# Antibody Fv variants against a ribosome-associated protein

The target is a ribosome-associated protein from the Terrabacteria group: MQEIRIHTEYIKLTQFLKWANIAATGSEANQMIRSGMVKVNGQVELRRGRKLYPGDCVEVKGAGLYCVIGGGSAEGASEGIDPEQLQKLPES

The starting Fv, numbered sequentially along each chain, is: VH: QVQLQQSGPRLVRPSQTLSLTCAISGDSVSATGSYWSWIRQSPSRGLEWLGRTFYTEEWHNDYAVSVKSRITVNPDTSRNQFTLQLNSVTPEDTALYYCARGFIKDDGDDHEDFEYWGQGTLVTVSS VL: QSALTQPASVSGSPGQSITISCTGTSSDVRNEDEVNWYQQHPDKAPKVLLYEASKRASGVSSRFSGSKSGNTASLTISGLQAEDQADYHCSSYTNNGELVFGGGTKLTVL

The two are predicted to dock like this:
Amino acid sequence: MQEIRIHTEYIKLTQFLKWANIAATGSEANQMIRSGMVKVNGQVELRRGRKLYPGDCVEVKGAGLYCVIGGGSAEGASEGIDPEQLQKLPES
Amino acid sequence: QVQLQQSGPRLVRPSQTLSLTCAISGDSVSATGSYWSWIRQSPSRGLEWLGRTFYTEEWHNDYAVSVKSRITVNPDTSRNQFTLQLNSVTPEDTALYYCARGFIKDDGDDHEDFEYWGQGTLVTVSS
Amino acid sequence: QSALTQPASVSGSPGQSITISCTGTSSDVRNEDEVNWYQQHPDKAPKVLLYEASKRASGVSSRFSGSKSGNTASLTISGLQAEDQADYHCSSYTNNGELVFGGGTKLTVL
């Protein structure tokens, strides 16, 4: 099980798959979702725009379990950076 | 136009298995984007989603936690239908049972829960 | 108990507008964008009116509209007509991804 930190109130499922490096592109993420490879909290999720909040867990066939956790700041640390892009910065 | 026609017995004894069938016309049970659900309605609990079956590159099932240990929803591609089996019924399973079709489009988040419904089957669980 | 709360009944006169609310608890339902609305006449299956809080289903009159604010979705029926007398249900998803329905609202047209 991996914990994936987000810095916003929620993240959409397609964005999450990219943020966690499970999918390289939005098209690849969408293909995974529509193929039934993705479960959210134990049920197959076909909605690519499903909102994921801290405490939600995503299981991806062949990749494992990924759980969303909240960050220290919902707004992120830097101006000009999209909250989604903040999740891709190295932790240091 | 999708049409759903239900069939099955109206009276089931406690501890037996409730079995219902939903025949589909105007779509395939294995159609991409379609998912096939059972929903029941009772005065005390209102509408309850029970589970679904659908095909992508393989068959999938999702079930409500409250019935997961007792429910099976099966597709039948040769007859273009899907079934509900609910094991070990009690009088609390007395309800009006519906099948319904949901749909999600290929390139969007548009999902349609549920444009098409069967006519309903009242199932009484009683000695 | 349903994770979605609706008033048990509402009433209105022909020509008026009425609103039916559907409220999720903050711990169980957070996805007001996923609320659907259904109309159900006696002895009939539910008929979907709105998807995703506000998108009208095919063939549904523009008298039916939806909105959302916080954990509450609202169905508004304008220009109330006698045939609008029915039960109205909302649905959404729990935090665990299960589809749930509200308890239903009986609309009486006076």

All structures and effects described here are computed predictions, untested by experiment.

## Heavy-chain loops around target R34, S35, R47 and R48

Heavy-chain H111→D gives a poorer predicted binder than the starting Fv, which remains the template. The histidine in CDR-H3 rests against target R47, whereas the aspartate variant cannot be placed reliably. An acid might seem a natural partner for arginine, but the ring's packing may matter more here.

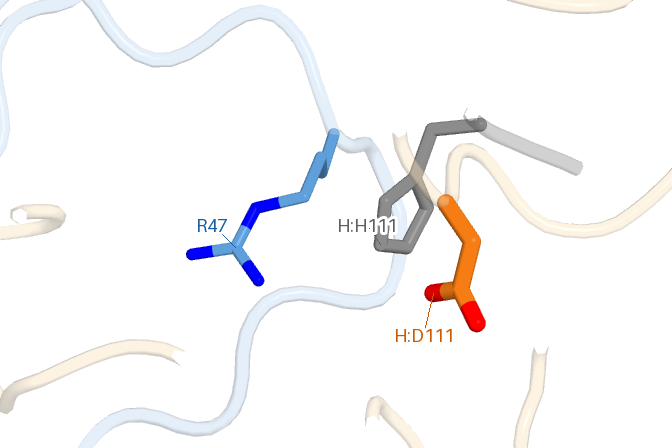
Heavy-chain H111→D beside target R47, with the old side chain gray, the new one orange and the target blue. Each close-up shows one of several predicted models, with close polar atoms joined by dashes; the text follows the consensus of the predictions, so the two can differ.

Computed binding goes up with heavy-chain G33→L, and this variant becomes the template. Glycine has no lasting target contact, while leucine reaches from CDR-H1 to target R34. Heavy-chain Y35 and T56 also gain packing against target L46, although heavy-chain R52 and D62 lose their hydrogen bonds to the target V44 backbone. The added packing plausibly outweighs that loss.

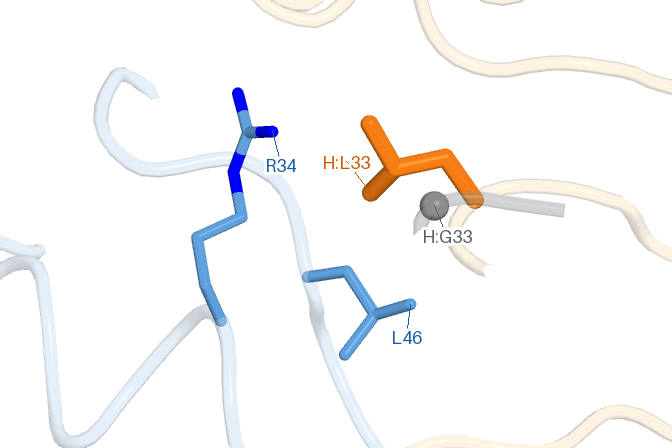
Heavy-chain G33→L with target R34 and L46.

Heavy-chain K105→Q is computed to be unfavorable. The lysine only grazes target R34, and the glutamine forms a backbone hydrogen bond to it, so the contacts do not explain the decline.

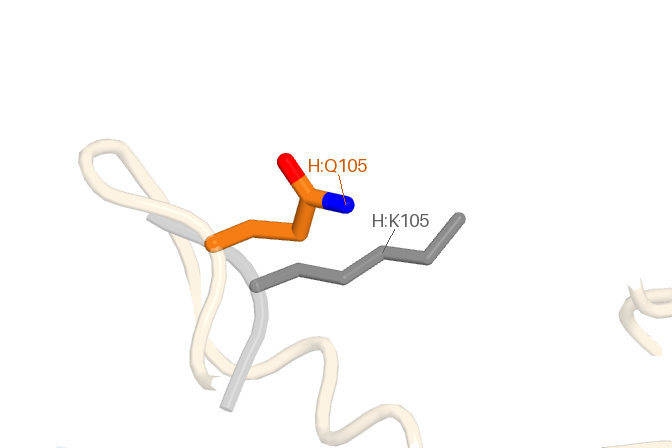
The site of heavy-chain K105→Q.

With heavy-chain D109→E, computed binding is essentially unchanged, and the template keeps aspartate. D109 forms salt bridges with target R34 and R48, lies against R47 and R48, and hydrogen-bonds to the backbone of R48 and G49. Glutamate bridges target K12 and R48 instead, while heavy-chain D107 and G108 gain backbone hydrogen bonds to R48. One polar network appears to substitute for another.

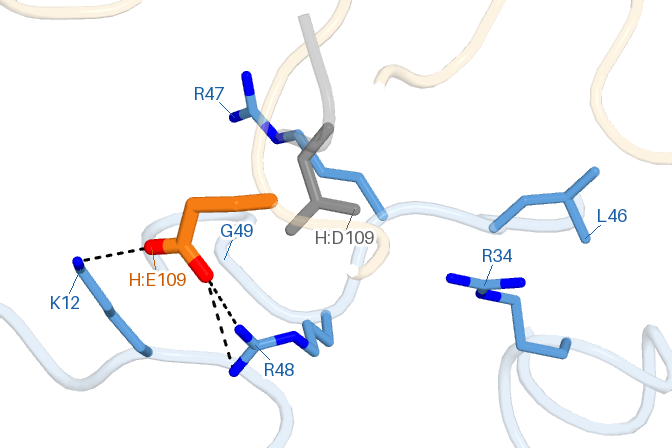
Heavy-chain D109→E among target K12, R34, R47, R48 and G49.

Heavy-chain T56→N makes a much poorer predicted binder. This CDR-H2 threonine hydrogen-bonds to the target S35 backbone and fits against S35, G36 and L46. Asparagine is also polar but lacks threonine's branched shape and methyl group, which may matter for that fit; its own placement is uncertain.

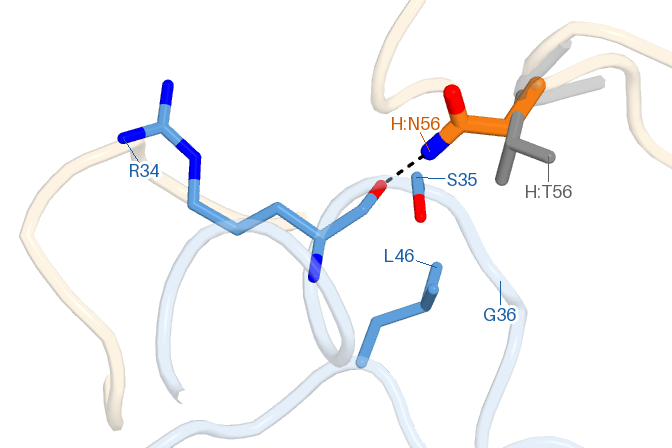
Heavy-chain T56→N with target R34, S35, G36 and L46.

Computed binding goes down with heavy-chain T56→F, so threonine stays. Again no dependable bound arrangement emerges. Phenylalanine has no hydroxyl to offer the target S35 backbone and is probably too bulky for the site.

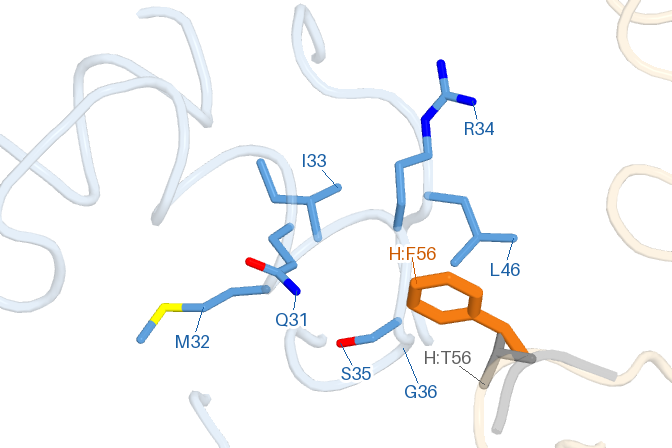
Heavy-chain T56→F laid onto the template's pose, near target Q31 through G36 and L46.

Heavy-chain G108→S is computed to be strongly favorable and joins the template. Both residues only brush target R48, and the contact gained lies elsewhere, a backbone hydrogen bond from light-chain N96 to target Q43. This hardly explains so large a gain. Serine may restrict CDR-H3 to a useful shape.

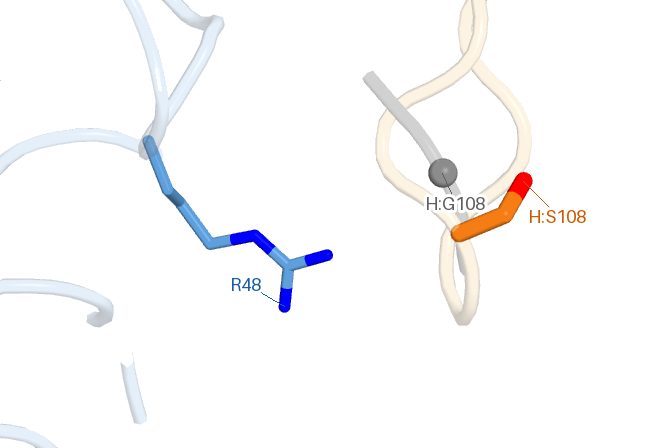
Heavy-chain G108→S next to target R48.

## The light chain at target K51

Light-chain D33→G leaves computed binding about level and is not carried forward. The CDR-L1 aspartate forms a salt bridge with target K51, and glycine makes no persistent contact. That ion pair seems to contribute little overall.

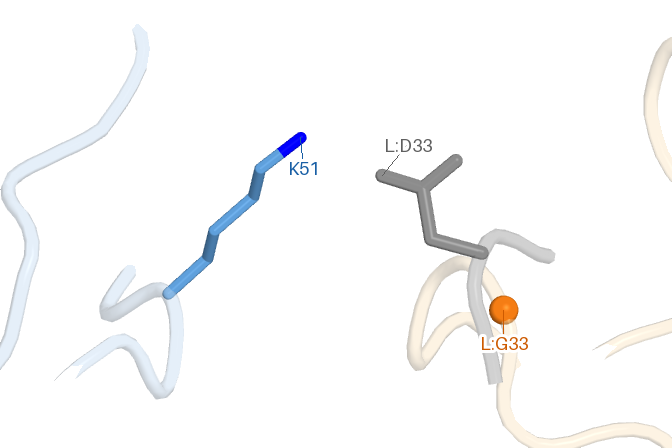
Light-chain D33→G opposite target K51.

## CDR-H1 and CDR-H2 at target R34, V44 and L46

Heavy-chain L33→W sends computed binding sharply down. Tryptophan still meets target R34, but heavy-chain Y35 loses its packing with target L46, and heavy-chain T56 with both G36 and L46. Heavy-chain R52 regains its bond to the target V44 backbone. The large ring probably disturbs the fit of its neighbors.

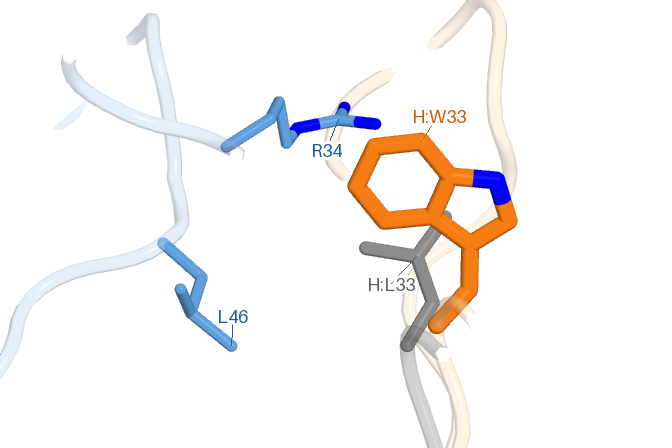
Heavy-chain L33→W with target R34 and L46.

The heavy-chain Y35→L variant is a poorer predicted binder. Tyrosine sits against target L46, which leucine scarcely reaches. Heavy-chain T56 also loses contact with target G36, and a new backbone hydrogen bond from heavy-chain Y63 to target Q43 does not appear to compensate. The reach of the ring seems useful.

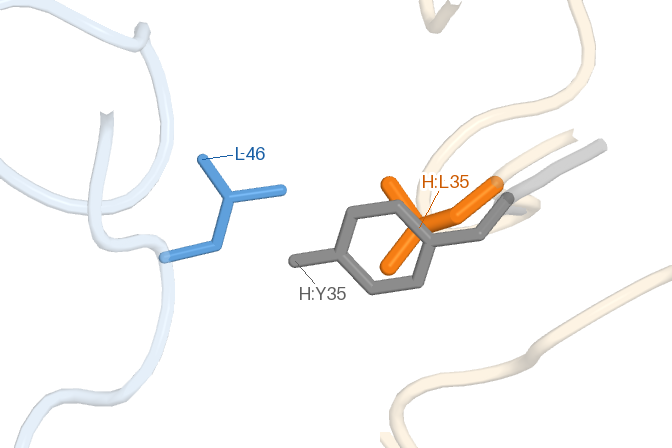
Heavy-chain Y35→L beside target L46.

Heavy-chain L33→E is computed to be strongly unfavorable. Despite its complementary charge, glutamate holds no contact with target R34, the leucine's partner. Heavy-chain Y35 and T56 come away from target L46 as the bond between heavy-chain R52 and target V44 returns. This position apparently uses the arginine as a packing surface rather than as a charge.

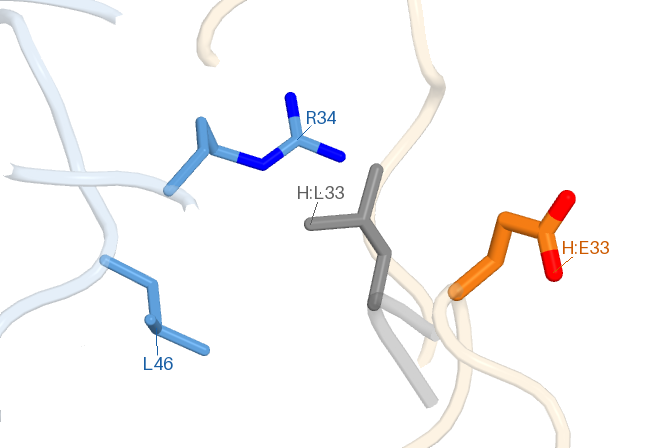
Heavy-chain L33→E near target R34 and L46.

With heavy-chain F54→V, computed binding goes down. Phenylalanine covers target V44 and L46, while valine makes only glancing contact with either, and heavy-chain E57 loses its packing against target S35. Valine is likely too short to cover this hydrophobic patch.

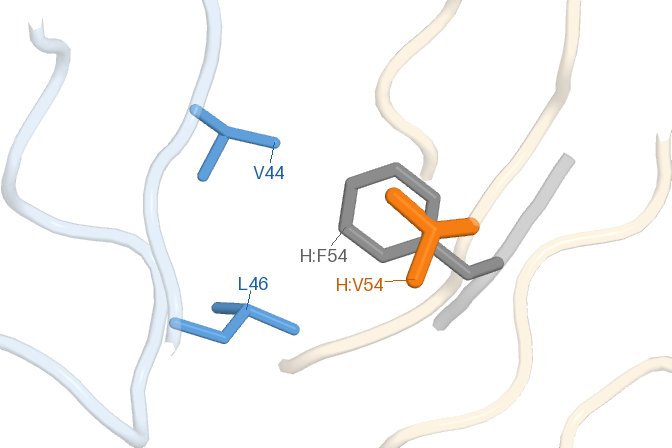
Heavy-chain F54→V facing target V44 and L46.

Heavy-chain F54→Y is computed to be about neutral, and the template retains phenylalanine. Tyrosine covers the same target V44 and L46, while heavy-chain E57 trades packing for a hydrogen bond at target S35. The shared ring appears to do the work, with room for a hydroxyl.

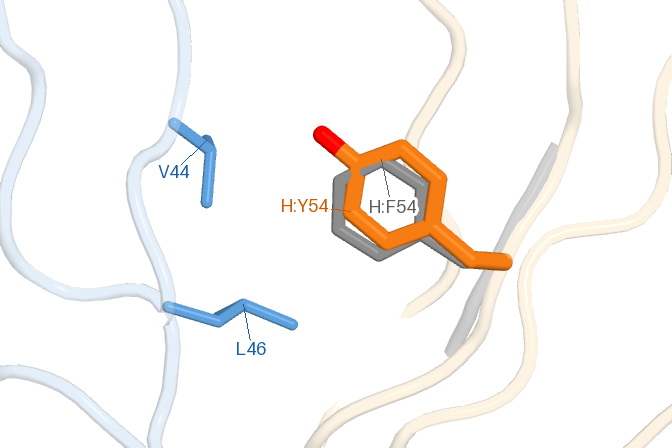
Heavy-chain F54→Y with target V44 and L46.

## Both chains along the target loop from V44 to R48

Heavy-chain D107→E yields a better predicted binder and enters the template. Aspartate is only marginally in touch with target R48, whereas the glutamate residue hydrogen-bonds to it through its own backbone. Since the charge is unchanged, the benefit may come from how the loop settles.

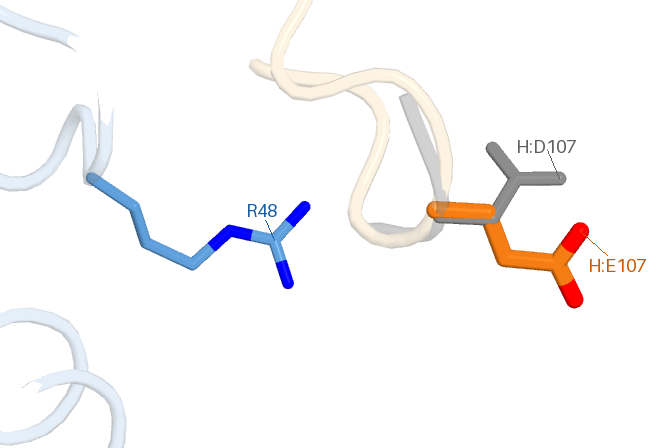
Heavy-chain D107→E beside target R48.

Computed binding goes far down with heavy-chain L33→F. Phenylalanine keeps the packing against target R34, and heavy-chain K105 adds a backbone hydrogen bond to that arginine, so the contacts leave the drop unexplained. Together with tryptophan, it suggests that a rigid aromatic ring fits less well here than leucine.

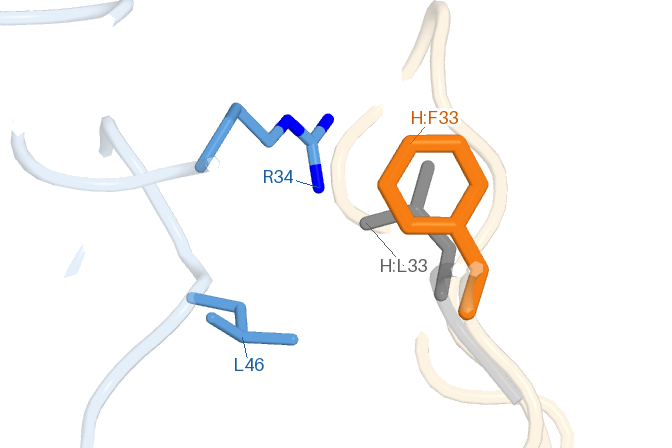
Heavy-chain L33→F with target R34 and L46.

Light-chain E52→I is a much poorer predicted binder. The CDR-L2 glutamate forms a salt bridge with target R47, and isoleucine finds no stable partner. Heavy-chain L33 also loses target R34, and heavy-chain Y35 and T56 lose target L46, though heavy-chain R52 bonds to the target V44 backbone again. The salt bridge may help orient the whole Fv.

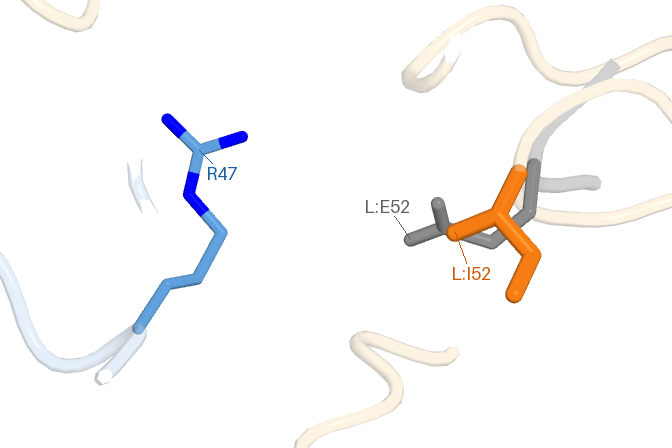
Light-chain E52→I opposite target R47.

For heavy-chain Y35→F, computed binding holds steady, and tyrosine stays in the template. Both rings lie against target L46, so the hydroxyl seems dispensable. Heavy-chain L33 now reaches target L46 too, and the backbone hydrogen bond to target Q43 passes from light-chain N96 to G97.

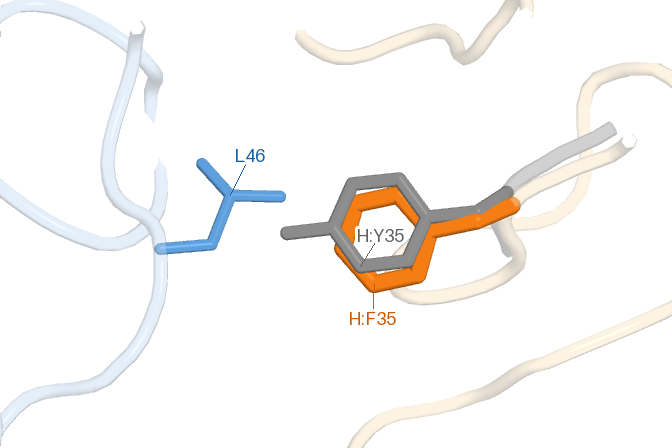
Heavy-chain Y35→F next to target L46.

Heavy-chain F54→L is computed to be highly unfavorable. Leucine keeps contact with target L46 but gives up V44. Packing is also lost between heavy-chain Y35 and target L46, and between light-chain E34 and target R47. New polar links, from heavy-chain R52 and H111 and light-chain R30 to target V44, R47 and D56 respectively, apparently cannot replace an aromatic ring spanning the patch.

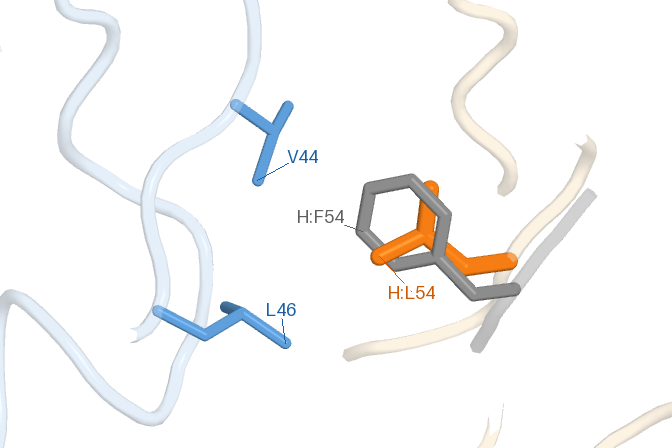
Heavy-chain F54→L facing target V44 and L46.

## The whole interface

The best variant carries heavy-chain G33→L/D107→E/G108→S and is a far better predicted binder than the starting Fv.

Its sequence is: VH: QVQLQQSGPRLVRPSQTLSLTCAISGDSVSATLSYWSWIRQSPSRGLEWLGRTFYTEEWHNDYAVSVKSRITVNPDTSRNQFTLQLNSVTPEDTALYYCARGFIKDESDDHEDFEYWGQGTLVTVSS VL: QSALTQPASVSGSPGQSITISCTGTSSDVRNEDEVNWYQQHPDKAPKVLLYEASKRASGVSSRFSGSKSGNTASLTISGLQAEDQADYHCSSYTNNGELVFGGGTKLTVL

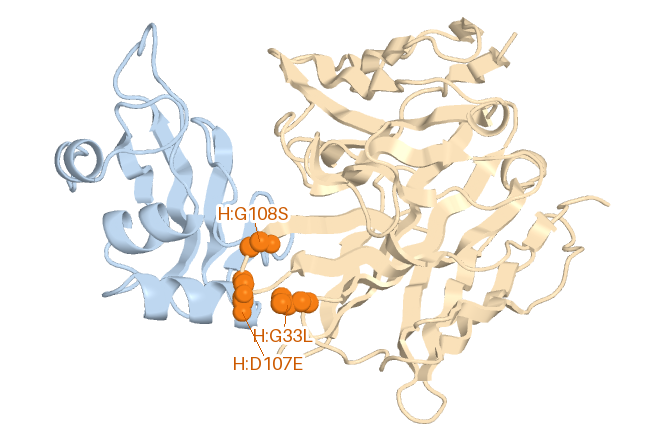
The final complex, with the target pale blue, the Fv pale orange and the side chains that differ from the start as orange spheres.

The predictions favor closely fitted packing around target R34, S35, V44 and L46. On the heavy chain, that means phenylalanine or tyrosine at 35 and 54, threonine at 56 and leucine at 33. They disfavor smaller aliphatic replacements for the two rings, asparagine or phenylalanine at 56, and glycine, glutamate or an aromatic residue at 33.

Around the target's arginines, the predictions favor acids in particular places. Light-chain E52 pairs with target R47, and heavy-chain 109 pairs with target R48 as either aspartate or glutamate, whereas the bridge from light-chain D33 to target K51 looks optional. In CDR-H3, the preferred residues are lysine at 105, glutamate at 107, serine at 108 and histidine at 111. A nearby arginine is not reason enough to introduce an acid: at heavy-chain 33 and 111, the predictions favor keeping the side chain that packs against it.